Side-chain swaps in an antibody against a putative quinol monooxygenase

The starting design is an antibody Fv, modelled against a largely helical face of a putative quinol monooxygenase from Plasticicumulans sp. All structures and outcomes here are computed predictions, plausible but never measured.

Starting design: VH: DVQLQESGPSLVKPSQTLSLTCSVTGDSVSSNGWSWIRKFPGNRLEYMGYVYSKGNTRYNPSLKSRISITRDTSKNQYYLDLNSVTTEDTATYYCANITLDYWGQGTLVTVSA VL: DIVLTQSPATLSVTPGNSVSLSCRASQSVNDYLHWYQQKSHESPRLLIKYAKTLHSGIPSRFSGSGSGTDFTLSINSVETEDFGMYFCQQDFREIDTFGGGTKLEIK

Target: MLTVIARIEARPEFAACLKQAMLALLAPTRAEPGCLAYELLESSDDPALIFFHERWADRDALEAHWQSAHLLAYRDATKGWIDRRELTVLRPVEP

In silico complex, binder last:
């Protein structure tokens, strides 16, 4: 089981349309095999700071998501709208 | 089905402004992002910058004080202006869409006295 | 700035053989790494998007792999039309940067 935290800093003039494009990812992503959770979050203080919080069954499911038609279309449509992105793939710490 | 074509002078003198036009067919300059890229002698590619659908721009910091990318939506064209050129600006200049999957043919610009 | 280093600078191959071209990033670009081909007197042609996705119209003998900092373009059974320059490009961080290229030439 993998957790992904994606931190996206939108260019301020594109923050609203970026969030609309991100919202459109939710339904098709949640329908993917191995998607356990897929949440879109925004900073309470900065409308241009947006996060995805995701859980995936395994690495294969996550990599299939990265090659999905809906994510690829989103990436192309939003090019130039994002100032900075960070993506961290995480696993549980075991005692 | 998107087509881009560069036009402008092939020779520019040092200290002058290099000005190029990209004519776009099959898409609107007002509905997308549009880029300039150059290729130096020796095959080094440099992304110069873009103009986007709201008229906002982003430029390579190495060119920031010298570069301007603008558009004319009525002509469906966008433009590159590079000020104060030197011989080191000699390159083939390409226009392309922001995702870099449609490119113009390229135009060689030589900067020489 | 993210520096992309391509190796080898030149690769000689007999048509029908397979090759792999390397691109290394100075810091992680996740999978925001794209591959282009440029033949003499032509514009760059997009081959692979996002490390692994074959662009529309590109022959299946081309494939991409890698993530983070180490990326590979593979050409299975090189054909004569494949000779030319190959560039990697990243758009994970503004401004986009290109690798220095690998020249694929006939052996």
């Amino acid at each position: 089981m993998l957790t992904v935290i994606a931190r996206i800093e939108a260019r301020p003039e594109f923050a609203a349309c970026l969030k609309q494009a991100m919202l459109a990812l939710l339904a098709p992503t949640r329908a993917e095999p191995g998607c356990l959770a897929y949440e879109l979050l925004e900073s309470s203080d900065d409308p241009a700071l947006i996060f995805f919080h995701e859980r995936w069954a395994d690495r294969d499911a996550l990599e299939a998501h990265w090659q999905s038609a809906h994510l690829l279309a989103y990436r192309d449509a939003t090019k130039g709208w994002i100032d900075r992105r960070e993506l961290t793939v995480l696993r549980p710490v075991e005692p | 089905d998107v087509q881009l074509q560069e036009s402008g002078p092939s020779l520019v003198k040092p200290s002058q402004t290099l000005s190029l036009t990209c004519s776009v067919t099959g898409d609107s300059v007002s509905s997308n992002g549009w880029s300039w890229i150059r290729k130096f002698p020796g095959n080094r590619l440099e992304y110069m910058g873009y103009v986007y659908s709201k008229g906002n721009t982003r430029y390579n910091p190495s060119l920031k004080s010298r570069i301007s990318i603008t558009r004319d939506t009525s002509k469906n064209q966008y433009y590159l202006d590079l000020n104060s050129v030197t011989t080191e600006d000699t390159a083939t200049y390409y226009c392309a869409n922001i995702t870099l999957d449609y490119w113009g043919q390229g135009t060689l610009v030589t900067v020489s006295a | 700035d993210i520096v992309l280093t391509q190796s080898p600078a030149t690769l000689s191959v007999t048509p029908g053989n397979s090759v792999s071209l390397s691109c290394r990033a100075s810091q992680s670009v996740n999978d925001y790494l794209h591959w282009y081909q440029q033949k003499s007197h032509e514009s760059p042609r997009l081959l692979i998007k996002y490390a692994k996705t074959l662009h529309s119209g590109i022959p299946s003998r081309f494939s991409g792999s890698g993530s983070g900092t180490d990326f590979t373009l593979s050409i299975n059974s090189v054909e004569t039309e494949d000779f030319g320059m190959y560039f990697c490009q990243q758009d994970f961080r503004e401004i986009d940067t290109f690798g220095g290229g690998t020249k694929l030439e006939i052996k």

Binder residues carry HC (heavy chain) or LC (light chain), and unprefixed residues belong to the target. Numbering runs sequentially along each chain, not by an antibody scheme.

The second HC binding loop lies against R11, E13, F14, G80 and W81, while the third meets D76 and K79. The LC covers helix residues L72 and R75 and strand residues R85 and L87, and forms salt bridges with E63, R75, D76 and K79.

1. How does HC R58K affect the binder compared with the starting design? Prediction: it probably underperforms. The arginine, in the second HC loop, rests against R11 despite their like charges and forms a salt bridge with D83. Lysine only grazes both, which suggests that its shorter reach costs the D83 pairing in this setting. The starting design remains the running best.

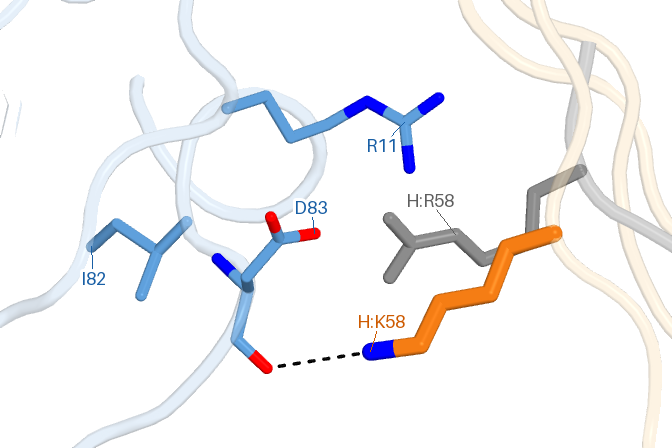
HC R58K is shown near R11, I82 and D83, with the old side chain gray, the new one orange and target residues blue. These views use one predicted model apiece and draw its polar contacts as dashes; the text goes by what most predictions agree on, which may be fewer bonds.

2. How would you rate HC Y50T with HC T57A? Prediction: beneficial, most likely. HC Y50 hydrogen-bonds to R11 and the G80 backbone, and the HC T57 backbone also bonds to R11. Neither replacement holds a steady contact. HC Y52 leaves W81 for R11 and G80, and LC Y50 gains a hydrogen bond to D76. This mixed exchange does not readily explain the gain, and neither swap can be credited alone. Both are carried forward.

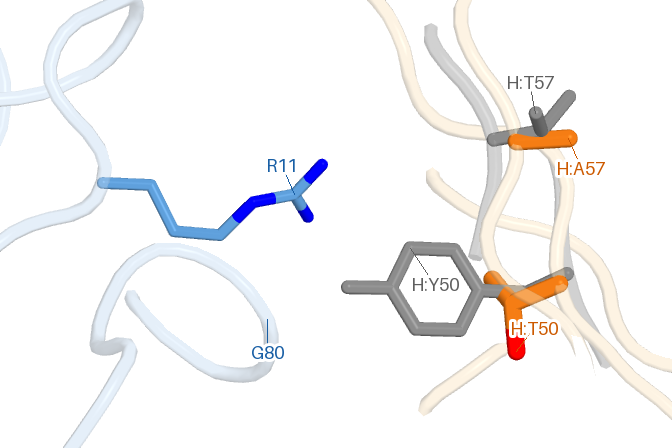
HC Y50T and HC T57A are shown with R11 and G80.

3. Does HC T99R improve binding? Prediction: no, it is neither better nor worse. In the third HC loop, threonine and arginine both lie against D76 and K79. The new charge finds no salt bridge with D76, which may be why it adds nothing. Threonine stays.

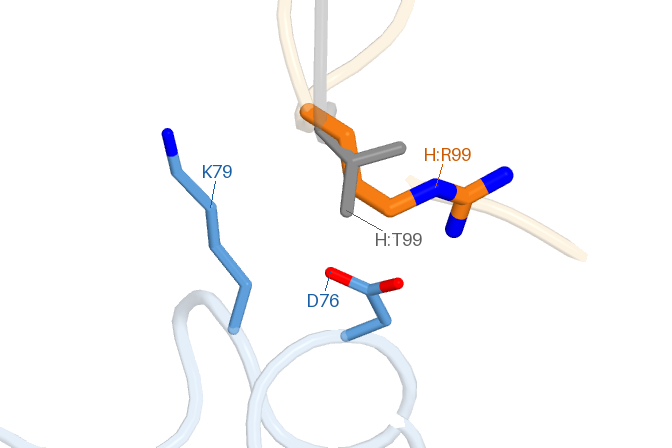
HC T99R is shown beside D76 and K79.

4. How does LC D31N compare with the running best? Prediction: it probably matches it. This residue in the first LC loop trades a salt bridge with R75 for hydrogen bonds to R75 and the W66 backbone. Its neighbours LC N30 and LC Y32 also gain bonds to R75, so a neutral network seems able to stand in for the charge pair. The swap is not kept.

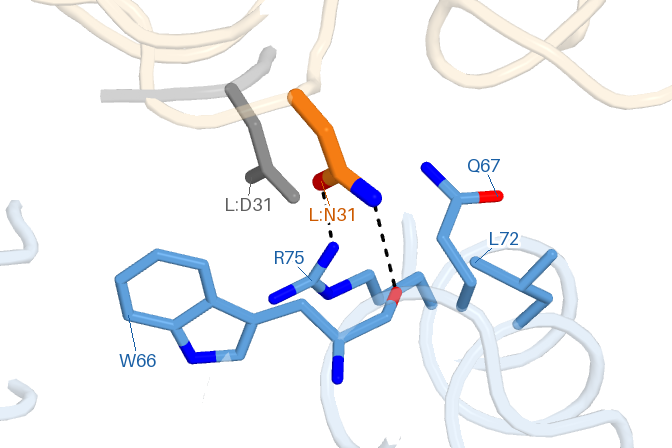
LC D31N is shown among W66, Q67, L72 and R75.

5. How do HC R58E and LC Y32F rate together? Prediction: very harmful, most likely. Glutamate loses the arginine's contacts with R11 and D83, plausibly because an acid cannot pair with D83. In the first LC loop, phenylalanine lacks the tyrosine hydroxyl, and it keeps contact with R75 but loses R85. Either swap could account for the drop, and both are discarded.

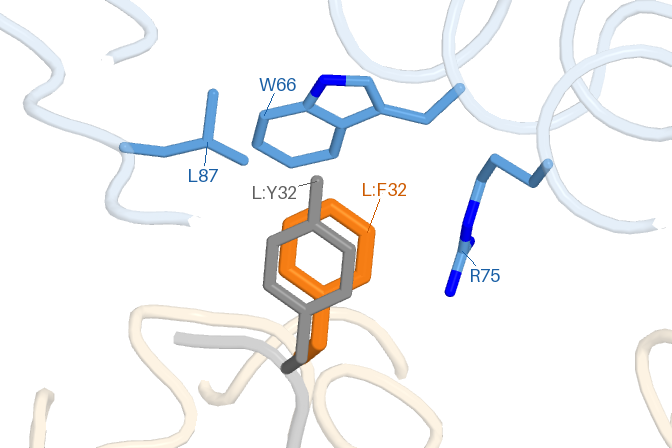
LC Y32F is shown with W66, R75 and L87, the old binder laid onto the new pose.

6. Is LC N30V an improvement in binding? Prediction: yes, an improvement. Asparagine in this first LC loop position only brushes L87, whereas valine nestles against both W66 and L87. A nonpolar side chain probably suits that greasy patch better than an amide does. Nearby, LC D31 gains contact with W66, and LC S67 hydrogen-bonds to R59. The swap joins the running best.

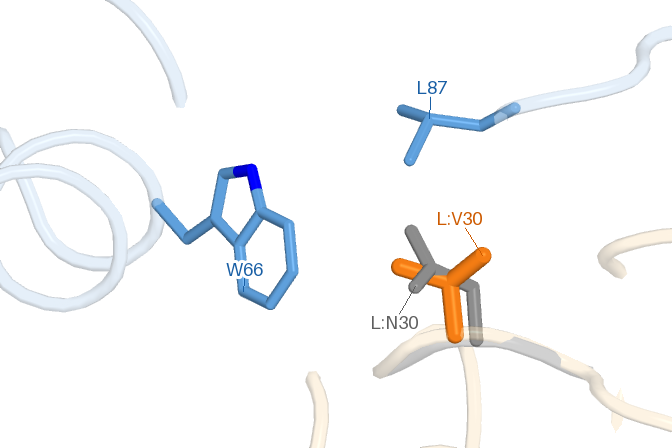
LC N30V is shown beside W66 and L87.

7. What do LC D91I and LC F92D do to the running best? Prediction: the variant probably underperforms it. In the third LC loop, isoleucine still touches K79 but cannot form the aspartate's salt bridge. LC D92 gains a salt bridge with R85, but the ring's contacts with R85 and E86 go, as do both positions' backbone bonds to R85. The new pairing apparently cannot repay these losses, and neither swap is kept.

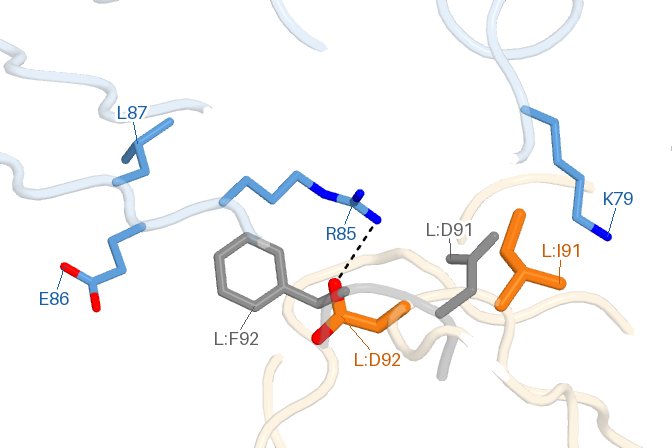
LC F92D and LC D91I are shown with K79, R85, E86 and L87.

8. How would you judge LC D91E with LC R93N? Prediction: neutral, most likely. Glutamate preserves the K79 salt bridge and the backbone bond to R85. Asparagine removes a positive charge from beside R84, touches R84 and R85, and bonds to the R85 backbone. Lost contacts with W66 and E86 elsewhere may offset this. The running best is unchanged.

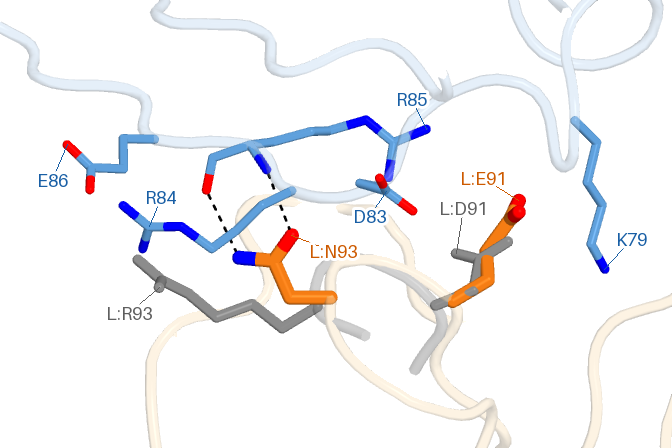
LC R93N and LC D91E are shown with K79 and the stretch from D83 to E86.

9. Does HC I98A with LC Y50W bind the target better? Prediction: no, a large regression. In the third HC loop, alanine keeps the backbone bond to K79 but loses the isoleucine's close fit against it. In the second LC loop, tryptophan covers L72 and R75 as tyrosine does, and also reaches D76. Too little bulk at one site or too much at the other could be responsible, but this step cannot separate them. Both swaps are dropped.

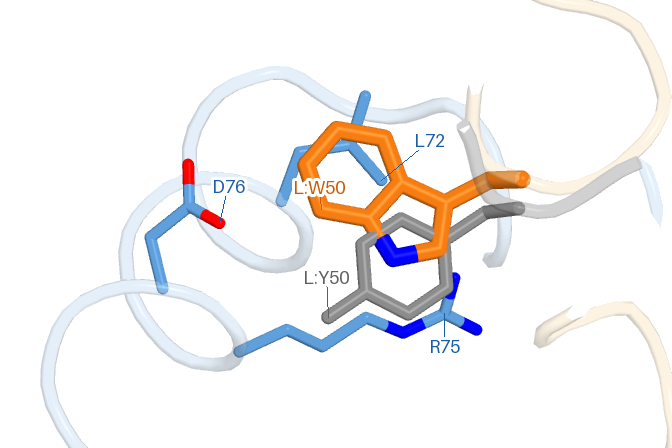
LC Y50W is shown with L72, R75 and D76.

10. How does HC Y52T fare against the running best? Prediction: it probably matches it. The tyrosine in the second HC loop spans R11, F14 and G80, while threonine touches only F14. That suggests the large ring is dispensable here, at least while F14 stays covered. Tyrosine remains.

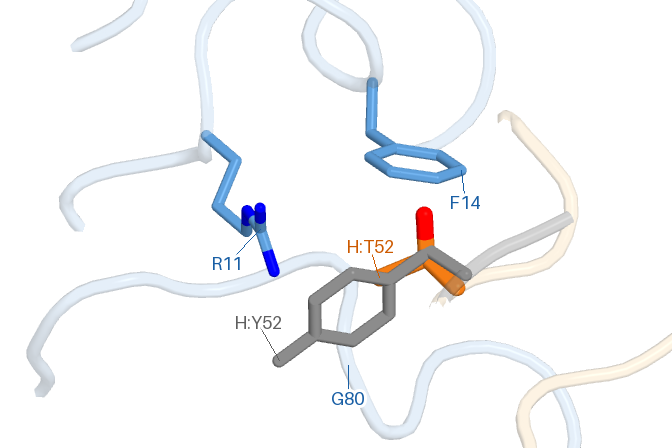
HC Y52T is shown with R11, F14 and G80.

11. How would you rate HC T50Y with HC N56S? Prediction: beneficial, most likely. Where threonine has no lasting contact, the restored tyrosine again bonds to R11 and the G80 backbone. Serine gives up the asparagine's hold on E13 and bonds to R11 through its backbone. HC Y52 also regains W81 and bonds to the K79 backbone. The loop seems better seated, though the credit cannot be divided, and step 2 improves while removing this same tyrosine. Both swaps are carried forward.

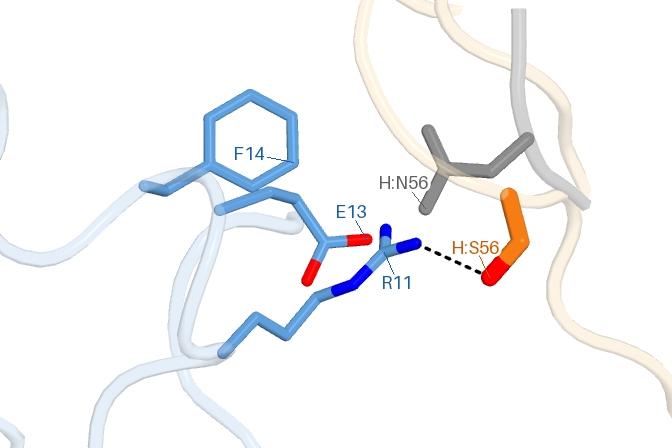
HC N56S is shown near R11, E13 and F14.

12. Does LC F92Y improve binding? Prediction: no, it is about the same. Both rings lean on R85, and the backbone bond to it persists. Tyrosine adds a hydrogen bond to the L87 backbone, but LC V30 loses touch with L87, so the effects may cancel. Phenylalanine stays.

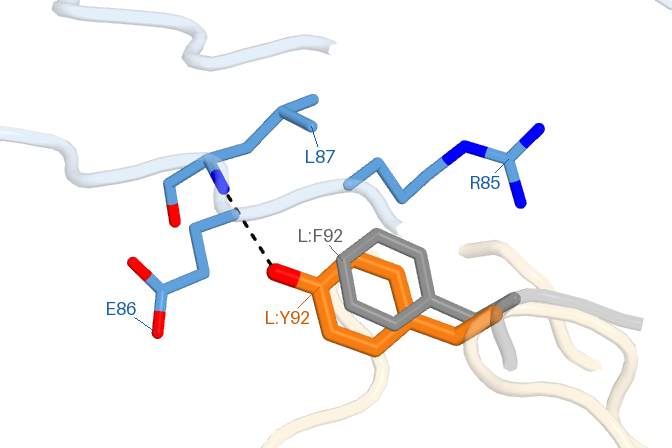
LC F92Y is shown alongside R85, E86 and L87.

13. How does HC S56G with LC Y50K compare with the running best? Prediction: it probably falls far short. Glycine loses the serine's backbone bond to R11. Lysine still lies along L72 and R75 and gains a backbone bond to Q67, but brings a positive charge close to R75. Repulsion there and a looser HC loop are both plausible causes. Neither swap is kept.

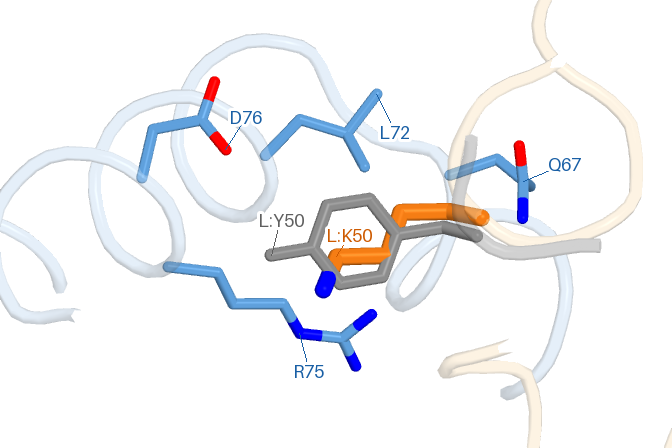
LC Y50K is shown with Q67, L72, R75 and D76.

14. How does LC Y50E rate on its own? Prediction: very harmful, most likely. The tyrosine's broad contact with L72 and R75 gives way to glancing contact with R75 and K79, and the binder shifts on the target. An acid might seem a natural partner for R75, but this site appears to depend more on the fit of the tyrosine ring. The running best stands.

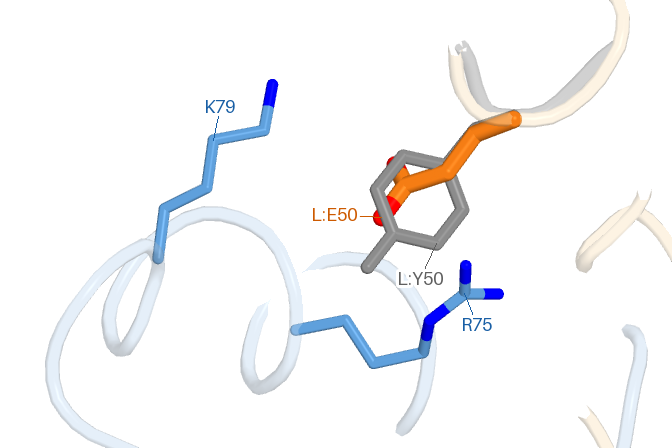
LC Y50E is shown with R75 and K79, the old binder laid onto the new pose.

15. Is HC Y52L with HC R58K an improvement in binding? Prediction: no, it is neither better nor worse. Leucine keeps F14 and G80 while losing W81 and the bond to the K79 backbone. Unlike in step 1, lysine holds the salt bridge with D83, which suggests that this pairing matters more than which base supplies it. The pair is not adopted.

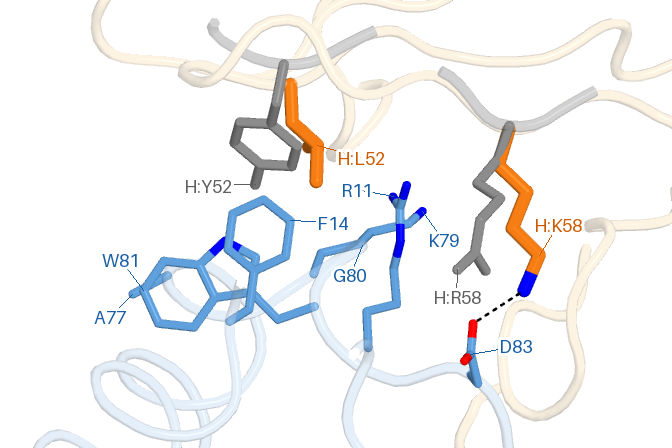
HC Y52L and HC R58K are shown with R11, F14, K79, G80, W81 and D83.

16. What do LC V30I and LC R93E do to the running best? Prediction: the variant probably underperforms it. Isoleucine touches W66 and L87 just as valine does, and neither residue at LC 93 has a stable contact, so the swapped sites explain little. The cost may be indirect, since LC E94 now sits near the like-charged D83 and LC D31 loses W66. Both swaps are set aside.

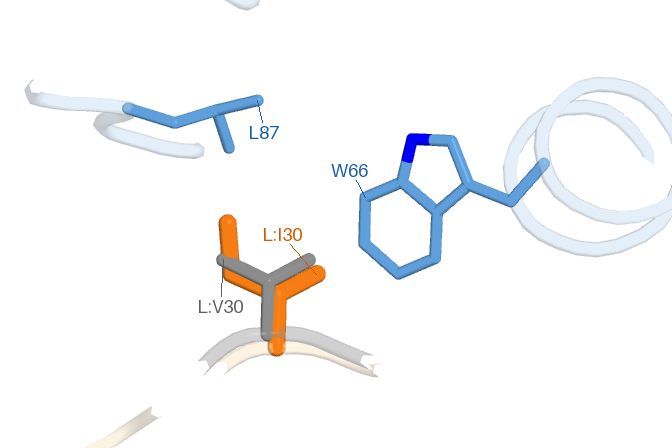
LC V30I is shown beside W66 and L87.

17. How would you judge LC Y50G with LC D91Q? Prediction: very harmful, most likely. Glycine gives up the ring's contact with L72 and R75, making only a backbone bond to Q67. Glutamine still touches K79 and keeps the backbone bond to R85, but has no charge for the salt bridge. Both losses may contribute, and neither swap is kept.

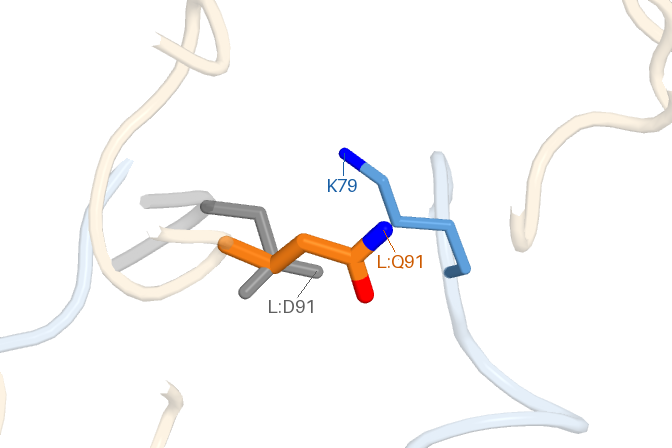
LC D91Q is shown with K79.

The overall best is the design from step 11, predicted to be far better than the start and modelled with a confident interface. It carries HC N56S, HC T57A and LC N30V, with HC 50 back at its original tyrosine.

Final design: VH: DVQLQESGPSLVKPSQTLSLTCSVTGDSVSSNGWSWIRKFPGNRLEYMGYVYSKGSARYNPSLKSRISITRDTSKNQYYLDLNSVTTEDTATYYCANITLDYWGQGTLVTVSA VL: DIVLTQSPATLSVTPGNSVSLSCRASQSVVDYLHWYQQKSHESPRLLIKYAKTLHSGIPSRFSGSGSGTDFTLSINSVETEDFGMYFCQQDFREIDTFGGGTKLEIK

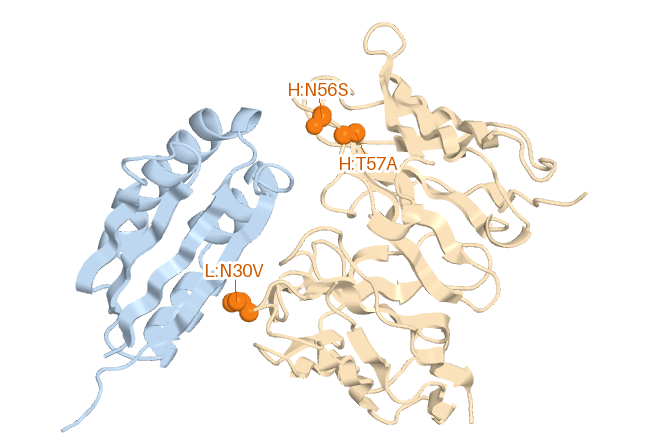
The whole final complex is shown with the target pale blue, the binder pale orange and side chains that differ from the start as orange spheres.

So what does this target want from a binder? On the LC side, the predictions favor a compact nonpolar residue at LC 30 against W66 and L87, where valine gives the only gain traceable to a single swap. They favor tyrosine at LC 50 over L72 and R75. Every variant replacing it fares far worse, although only glutamate is tested alone. They also lean toward an acid at LC 91 to pair with K79 and an aromatic ring at LC 92 against R85, though the evidence against the alternatives comes from paired swaps.

On the HC side, the predictions favor a base at HC 58 that reaches D83, with arginine the more dependable choice. Near R11 and G80, they favor HC Y50, HC S56 and HC A57 as a combination. HC 52 is more tolerant, accepting smaller side chains that still touch F14.

The changes to avoid, by these predictions, are those that strip the LC 50 ring or break the salt bridges to K79 and D83. An opposite charge nearby is not enough reason to add a charged residue, since none of those introduced beside D76, R75 or R85 yields a better predicted binder.